Researcher: The target is a putative nucleic acid-binding protein from Coriobacteriia, or possibly one domain of it: MVVMDCSAVIEMCRNTQKGRALRQLLLEGEQVMAPDLLKIELRNVVWKYRRAGHLSEKEASLWIQTALGVVDSFVPSDVNIDEAYAEAVLREHPVYDMLYATLARRHACCLFTLDKRLVTVCQEMGVNCIEEVAL

The starting design is a 69-residue minibinder: GFEADFAELERRKERAEGNLFELQALENYDKEIREALRRGDYDEARRLFAEAREISDGFERADEALARN

A model of the two together, with the target as the first chain:
């Protein structure tokens, strides 16, 4: 089981070396979990891409559908939001990232992210956190 | 009748191999097209082939744009 943040899910869907490596991991039966916050973050990313002229309305809709389909299980934020907030205060790191990190910790699984700062904080928390550079 | 159109769709899927956004969209169109053909709705099948090509081209442009960033 792996927790993925929005950046990792998007990368997995792209024709890149990192994306191909991630898809290969999932072909080996690894399940993907994420906080339901990812549904919001993904739409914000797609909204920005539309404003920049990179995606049409129909393309954006299909993009969202495909990326959400990568995740096997979405966890309601209420499950771990208080823990995430406590960690965010303690480590001076945004609560959004701590939702992902604490979810991974609760399930004793890796967090995959492209954010190097989040990788560093995960190490302090005892969470195995993989950035694309290691793949 | 639609052999050339399906051949073009397959070429685009092969090109999209590592682009899951494009590949998934083309697989969905393939399915919808085959369902339209089973119903005998040939106008709908032609429309769907055209739409699939437009979406495929759009995703290729989007992927190139993201690669430059």

What is the site like?

Modeller: It is mostly helical. The target's Cys13, Trp63, Thr66 and Ala67 meet the binder's Phe21, with Leu20 alongside. The target's Lys58, Glu59 and Leu62 lie against binder helix 3, and its Arg14 forms a salt bridge with the binder's Asp63. Every structure and binding verdict here is computed, not measured.

Researcher: In each step, the residues changed are the binder's and the partners I name are the target's. In helix 3, Phe59 rests on Glu59, Leu62 and Trp63, and Ala67 grazes Arg14. So if I introduce Phe59 to Leu and Ala67 to Ser, does predicted binding go down?

Modeller: No, it goes up, and this becomes the parent sequence. Leu59 keeps only the target's Glu59, but Ser67 hydrogen-bonds to Arg14, as does the binder's Asp63 through a backbone contact. Better engagement of that arginine may explain the gain, though neither change is isolated.

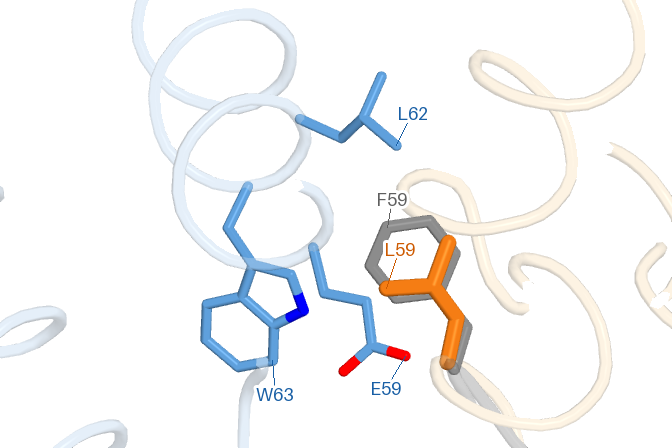
Phe59 to Leu by target Glu59, Leu62 and Trp63, with old side chains gray, new ones orange and target residues blue. In every panel, a dashed line is a polar contact in that particular model; the text counts only contacts that most of the models share.

Researcher: Phe21 contacts Cys13, Trp63 and Thr66, Tyr29 hydrogen-bonds to Lys58, and Ala62 brushes His54 and Leu55. How does Phe21 to Trp, Tyr29 to Leu and Ala62 to Val fare against the parent sequence?

Modeller: Far worse in the prediction, with no reliable pose. Tryptophan may be too bulky there, and leucine cannot make tyrosine's hydrogen bond.

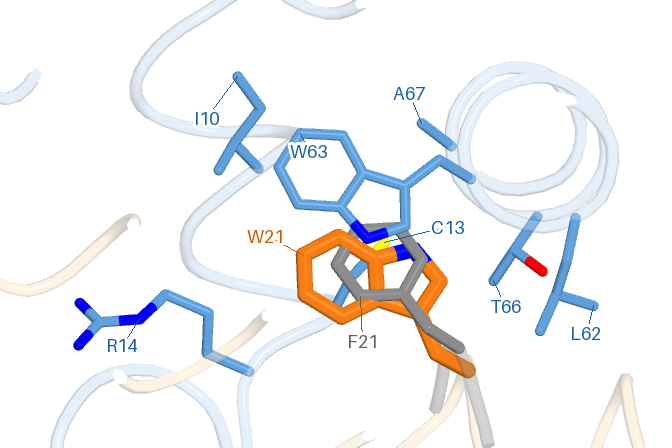
Phe21 to Trp near target Cys13, Trp63 and Thr66.

Researcher: Ala25 sits on Leu62, and Gly58 just reaches Glu59. Is Ala25 to Val and Gly58 to Arg, with Tyr29 to Leu again, bad news for predicted binding?

Modeller: Yes, very bad. Val25 adds contact with the target's Glu59 and Arg58 forms a salt bridge to it, but Leu29 lets go of Lys58, and the binder's Ile55 leaves Lys58 and Leu62. The added bulk may displace helix 3.

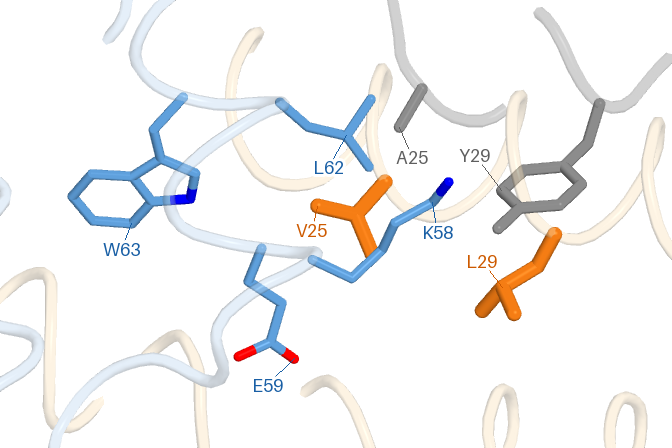
Ala25 to Val and Tyr29 to Leu near target Lys58, Glu59 and Leu62.

Researcher: The backbone of loop residue Gly18 bonds to Asn15 and Arg23. Leu20 bonds to Cys13's backbone and lies against Cys13 and Thr66. With Gly18 to Ala, Leu20 to Gln and Leu59 to Ala, does modelled binding fall?

Modeller: Yes, steeply, and the pose becomes uncertain. Alanine may restrict the loop, while the other changes remove hydrophobic surface.

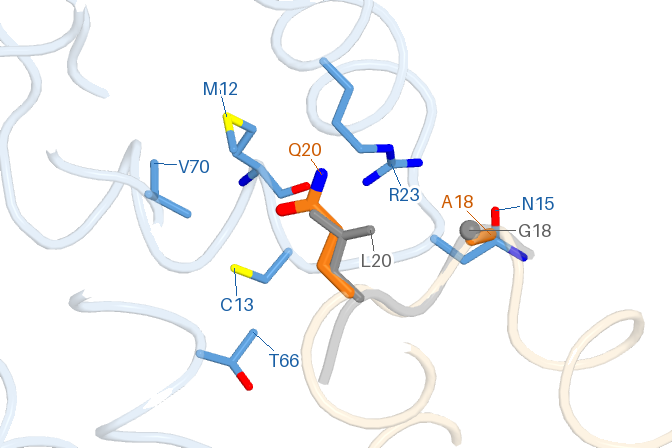
Leu20 to Gln and Gly18 to Ala, laid onto the earlier pose, near target Cys13, Asn15 and Arg23.

Researcher: How does Phe21 to Leu, at the Trp63 patch, with Leu59 to Phe, beside Glu59, compare?

Modeller: It is predicted to fare much worse, without a dependable placement. The starting design already has Phe59, so I suspect the loss of the ring at 21.

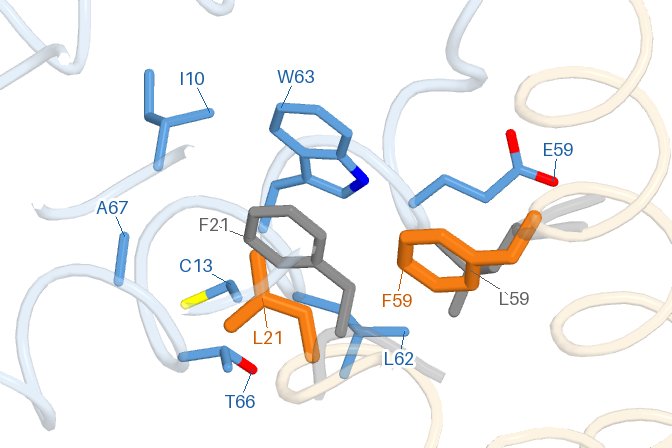
Phe21 to Leu and Leu59 to Phe, overlaid on the earlier pose, near target Cys13, Glu59 and Trp63.

Researcher: Asn19 skims Cys13 and Asn15, and Gln24 leans on Thr66. Is Asn19 to Gln with Gln24 to Ile bad news?

Modeller: Yes, a large predicted loss, with no trustworthy complex. Asparagine often stabilizes the start of a helix, and the target's Thr66 may prefer a polar neighbour; either could matter.

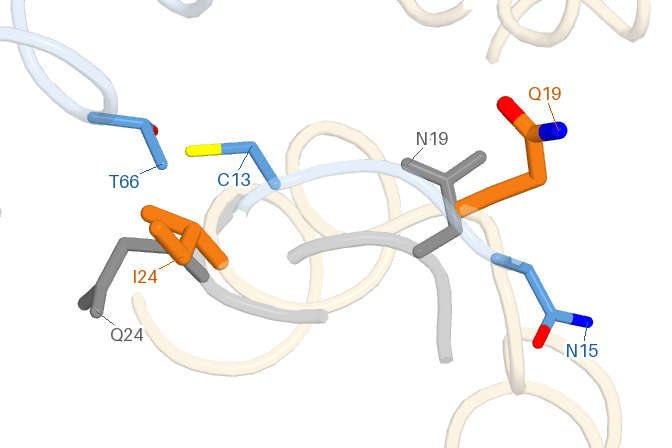
Asn19 to Gln and Gln24 to Ile, placed on the earlier pose, near target Cys13, Asn15 and Thr66.

Researcher: Leu59 touches Glu59, and Asp63 pairs with Arg14. If I introduce Leu59 to Gln and Asp63 to Asn, does binding go down?

Modeller: Yes, it is predicted to drop sharply, and the docking is unresolved. Neutral asparagine cannot form the salt bridge, a plausible cause, though Gln59 may contribute.

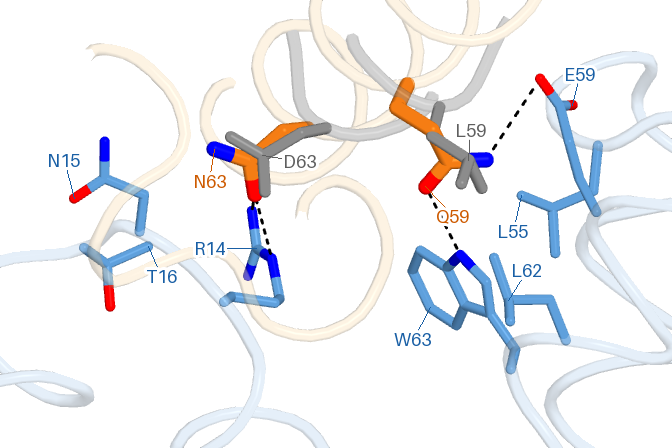
Leu59 to Gln and Asp63 to Asn near target Arg14, Glu59 and Trp63.

Researcher: In helix 2, Gln24 meets Thr66 and Asn28 hardly reaches Gln65. How does Gln24 to Glu with Asn28 to Phe fare?

Modeller: Better, by prediction, so it becomes the parent sequence. Glu24 stays on Thr66, Phe28 covers Leu62, and the binder's Phe21 reaches Arg14. The extra packing may outweigh the loss of the binder's Tyr29 and Glu51 bonds to Lys58.

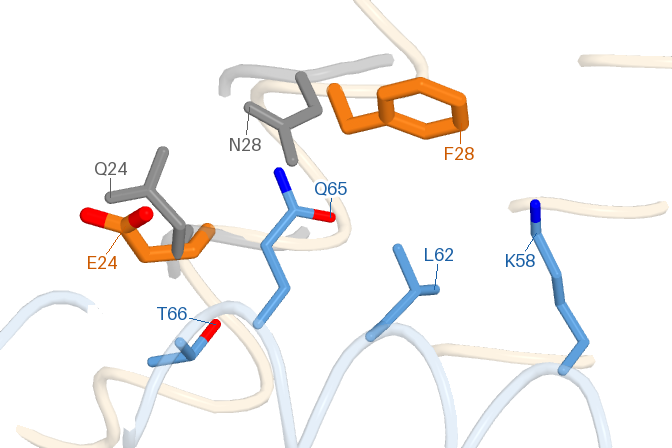
Asn28 to Phe and Gln24 to Glu near target Leu62, Gln65 and Thr66.

Researcher: Phe21 now nestles among Ile10, Cys13, Arg14, Trp63, Thr66 and Ala67. Ile55 touches Lys58 and Glu59, and Ser67 bonds to Arg14. Is Phe21 to Gln, Ile55 to Phe and Ser67 to Gln bad news?

Modeller: Yes, predicted binding suffers badly and no clear pose emerges. Polar glutamine probably suits that largely nonpolar pocket poorly.

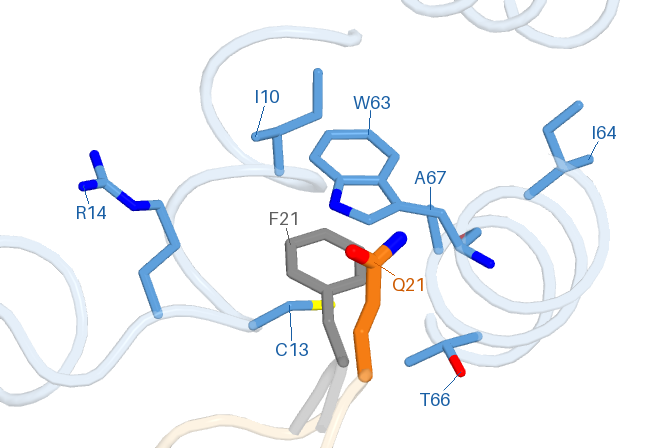
Phe21 to Gln, laid onto the earlier pose, near target Ile10, Cys13 and Trp63.

Researcher: Leu20 sits on Cys13 and Thr66, Glu51 grazes Lys58, and Leu59 meets Glu59. With Leu20 to Phe, Glu51 to Leu and Leu59 to Tyr, does modelled binding decline?

Modeller: Yes, greatly, with no convincing arrangement. The larger rings may crowd the interface.

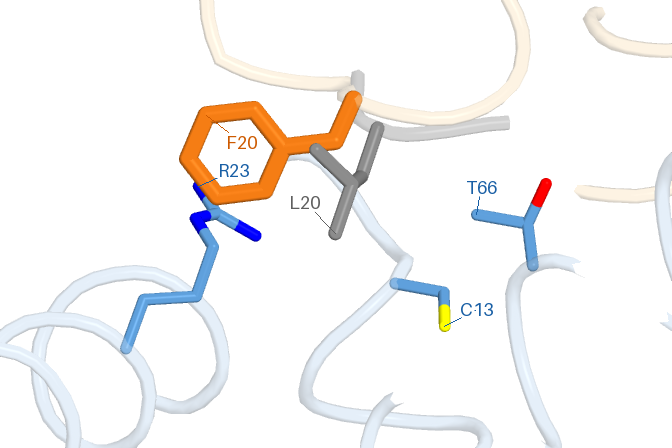
Leu20 to Phe near target Cys13, Arg23 and Thr66.

Researcher: Phe28 covers Leu62, while Arg68 has no lasting partner. How does Phe28 to Glu with Arg68 to Gln compare?

Modeller: Far worse in the model. Glu28 only brushes Gln65, Gln68 stays unengaged, and the binder's Phe21 loses Arg14. Reduced packing is a possible reason, though the binder's Ile55 regains Leu62.

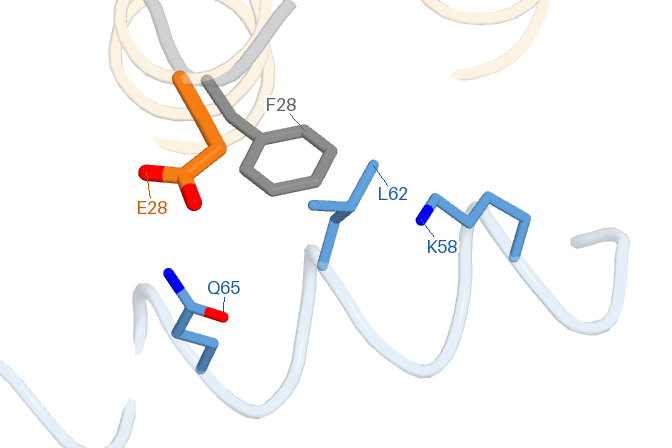
Phe28 to Glu near target Lys58, Leu62 and Gln65.

Researcher: Is Phe28 to Glu bad news alongside Tyr42 to Phe, a helix 3 position with no regular target contact?

Modeller: Yes, the predicted loss is large and the pose unreliable. The contacts cannot say which change is responsible.

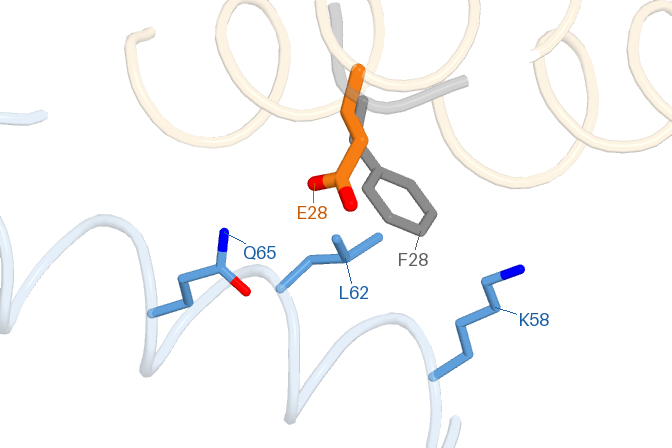
Phe28 to Glu beside target Leu62 and Gln65.

Researcher: Leu59 meets Glu59, and Leu66 lies on Arg14 and Tyr49. If I introduce Leu59 to Ile and Leu66 to Val, does predicted binding go down?

Modeller: Yes, a long way. Val66 keeps its partners, but Ile59 nearly loses the target's Glu59, and the backbone bond between the binder's Asp63 and Arg14 disappears. Both new residues branch near the backbone, which may unsettle the helix.

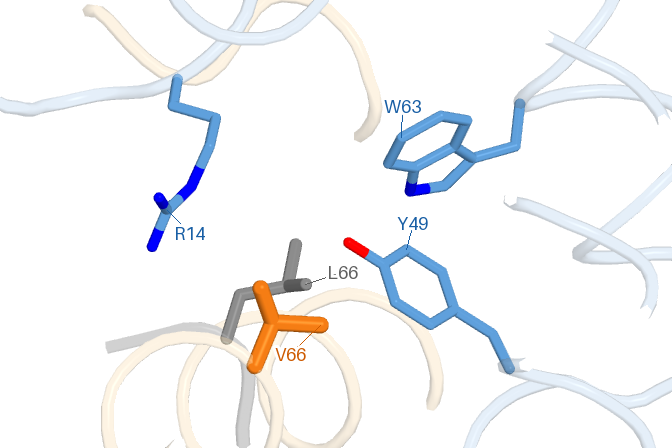
Leu66 to Val near target Arg14, Tyr49 and Trp63.

Researcher: Leu20 holds Cys13 and Thr66, Glu24 touches Thr66, and Glu54 skims Glu59. How does Leu20 to Asn, Glu24 to Ile and Glu54 to Ala fare?

Modeller: Much worse, as computed, with no settled pose. Swapping the polar and nonpolar roles around the target's Thr66 may be the trouble.

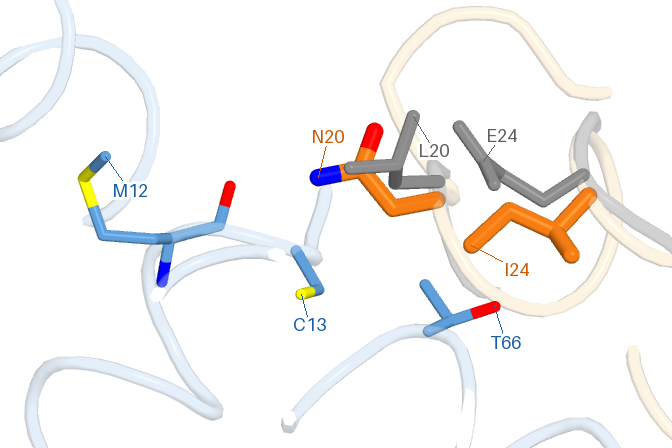
Leu20 to Asn and Glu24 to Ile, overlaid on the earlier pose, near target Cys13 and Thr66.

Researcher: Leu20 and Phe21 both contact Cys13, and Ser67 bonds to Arg14. Is Leu20 to Gln, Phe21 to Trp and Ser67 to Tyr bad news?

Modeller: Yes, severely so in the prediction, and the placement is doubtful. Disturbing both the pocket and the arginine contact is probably too much.

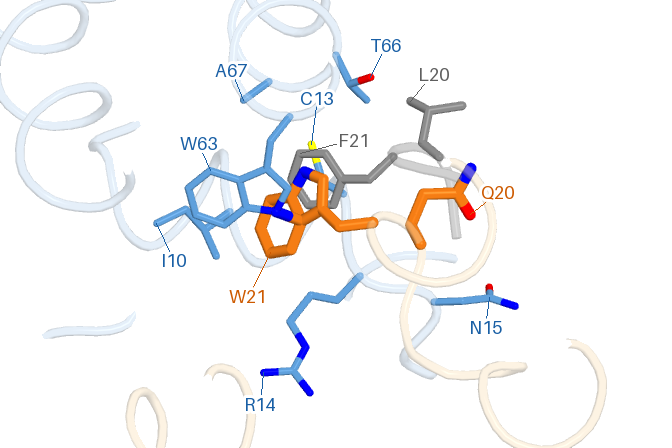
Phe21 to Trp and Leu20 to Gln near target Cys13, Arg14 and Trp63.

Researcher: Asp63 and Ser67 both hold Arg14. With Asp63 to Gln and Ser67 to Tyr, does expected binding drop?

Modeller: Yes, heavily. Gln63 shifts to the target's Asn15, and Tyr67 merely grazes Arg14 and Thr16. The binder's Phe21 also loses Arg14, and its Phe28 leaves Leu62, suggesting that the arginine's partners help seat the whole binder.

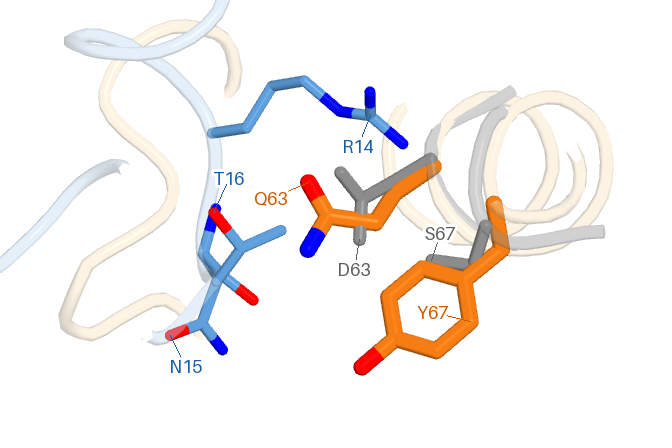
Asp63 to Gln and Ser67 to Tyr near target Arg14, Asn15 and Thr16.

Researcher: Phe21 fills its pocket, Glu51 brushes Lys58, and Ile55 rests on Lys58 and Glu59. How does Phe21 to Val, Glu51 to Pro and Ile55 to Lys compare?

Modeller: It is predicted to fare far worse, with no credible pose. Valine likely underfills the pocket, proline can break a helix, and Lys55 may repel the target's Lys58.

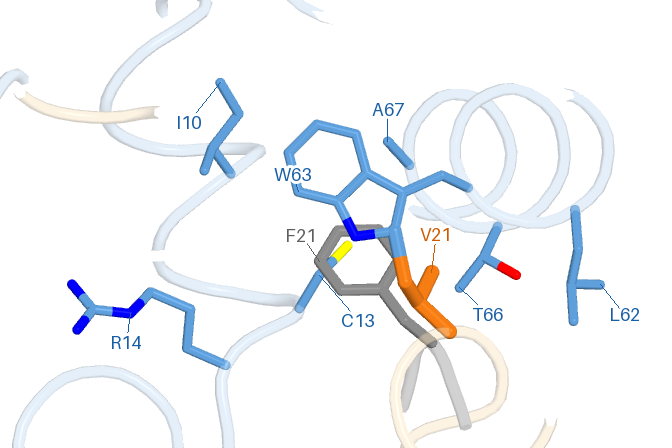
Phe21 to Val, laid onto the earlier pose, near target Ile10, Cys13 and Trp63.

Researcher: In helix 2, Glu22 and Asp30 have no stable partners, while Phe28 covers Leu62. Is Glu22 to Ile, Phe28 to Glu and Asp30 to Glu bad news?

Modeller: No, it's good news for predicted binding, and this is the new parent sequence. Ile22 and Glu30 stay off the target, and Glu28 just reaches Gln65. The binder's Asn19 gains Arg14, while its Gly18 loses Asn15. These contacts don't explain the gain, but they show that Phe28 is dispensable in this combination. Perhaps the binder's own helix benefits.

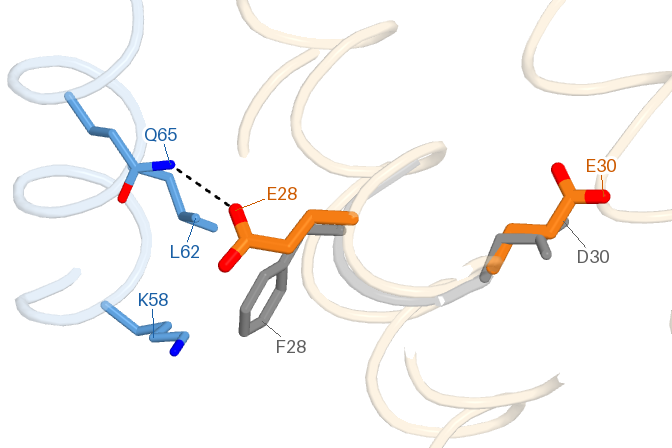
Phe28 to Glu and Asp30 to Glu, with target Lys58, Leu62 and Gln65.

Researcher: Glu17 makes a backbone bond to Asn15, Leu20 holds Cys13, and Phe21 occupies the pocket. If I introduce Glu17 to Arg, Leu20 to Ile and Phe21 to Ile, does predicted binding go down?

Modeller: Yes, markedly. Arg17 and Ile20 keep the backbone bonds, and Ile20 adds the target's Arg23, but Ile21 no longer reaches Ile10, Arg14 or Ala67. A less well filled pocket is the likely cost.

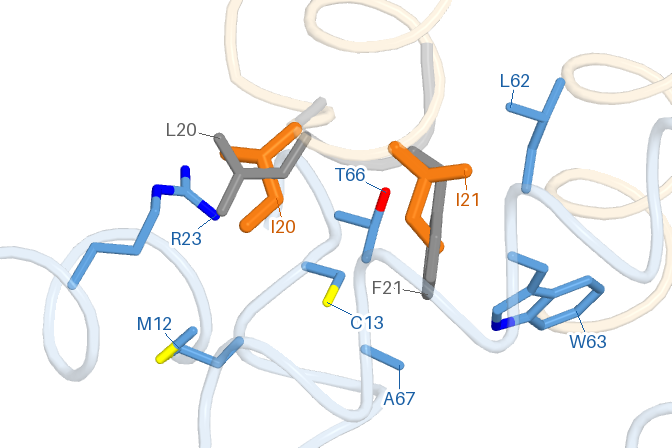
Phe21 to Ile and Leu20 to Ile near target Cys13, Arg23 and Trp63.

Researcher: Which design is best overall?

Modeller: The one carrying Ile22, Glu24, Glu28, Glu30, Leu59 and Ser67. It is predicted to bind far better than the start, with a confidently modelled interface: GFEADFAELERRKERAEGNLFILEALEEYEKEIREALRRGDYDEARRLFAEAREISDGLERADEALSRN

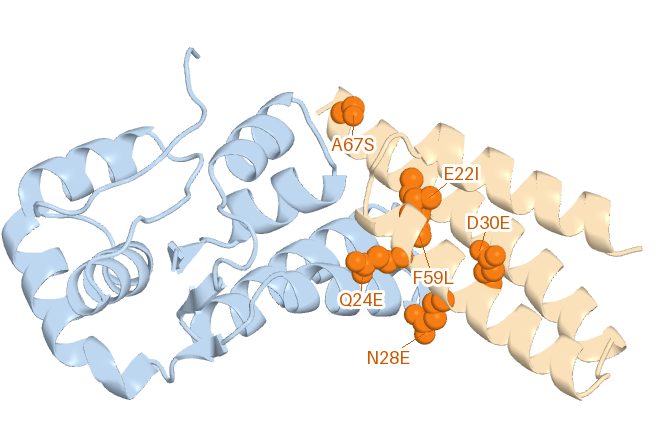
The final complex, with the target pale blue, the binder pale orange and side chains differing from the start as orange spheres.

Researcher: What does this target want from a binder?

Modeller: The predictions favor phenylalanine at binder position 21, in the pocket by the target's Cys13 and Trp63, with Leu20 beside it bonding to Cys13's backbone. Around the target's Arg14, they favor acidic Asp63, small polar Ser67 and hydrophobic Leu66, which also meets Tyr49 and Trp63. Polar Glu24 hydrogen-bonds to the target's Thr66, while the binder's Ile55 and Leu59 lie against Lys58 and Glu59. Position 28 depends on context.

They disfavor replacing the binder's Leu20 or Phe21, removing the charge at 63, bulk at 67 and isoleucine at 24. Because the changes come in groups, each of these preferences is an inference.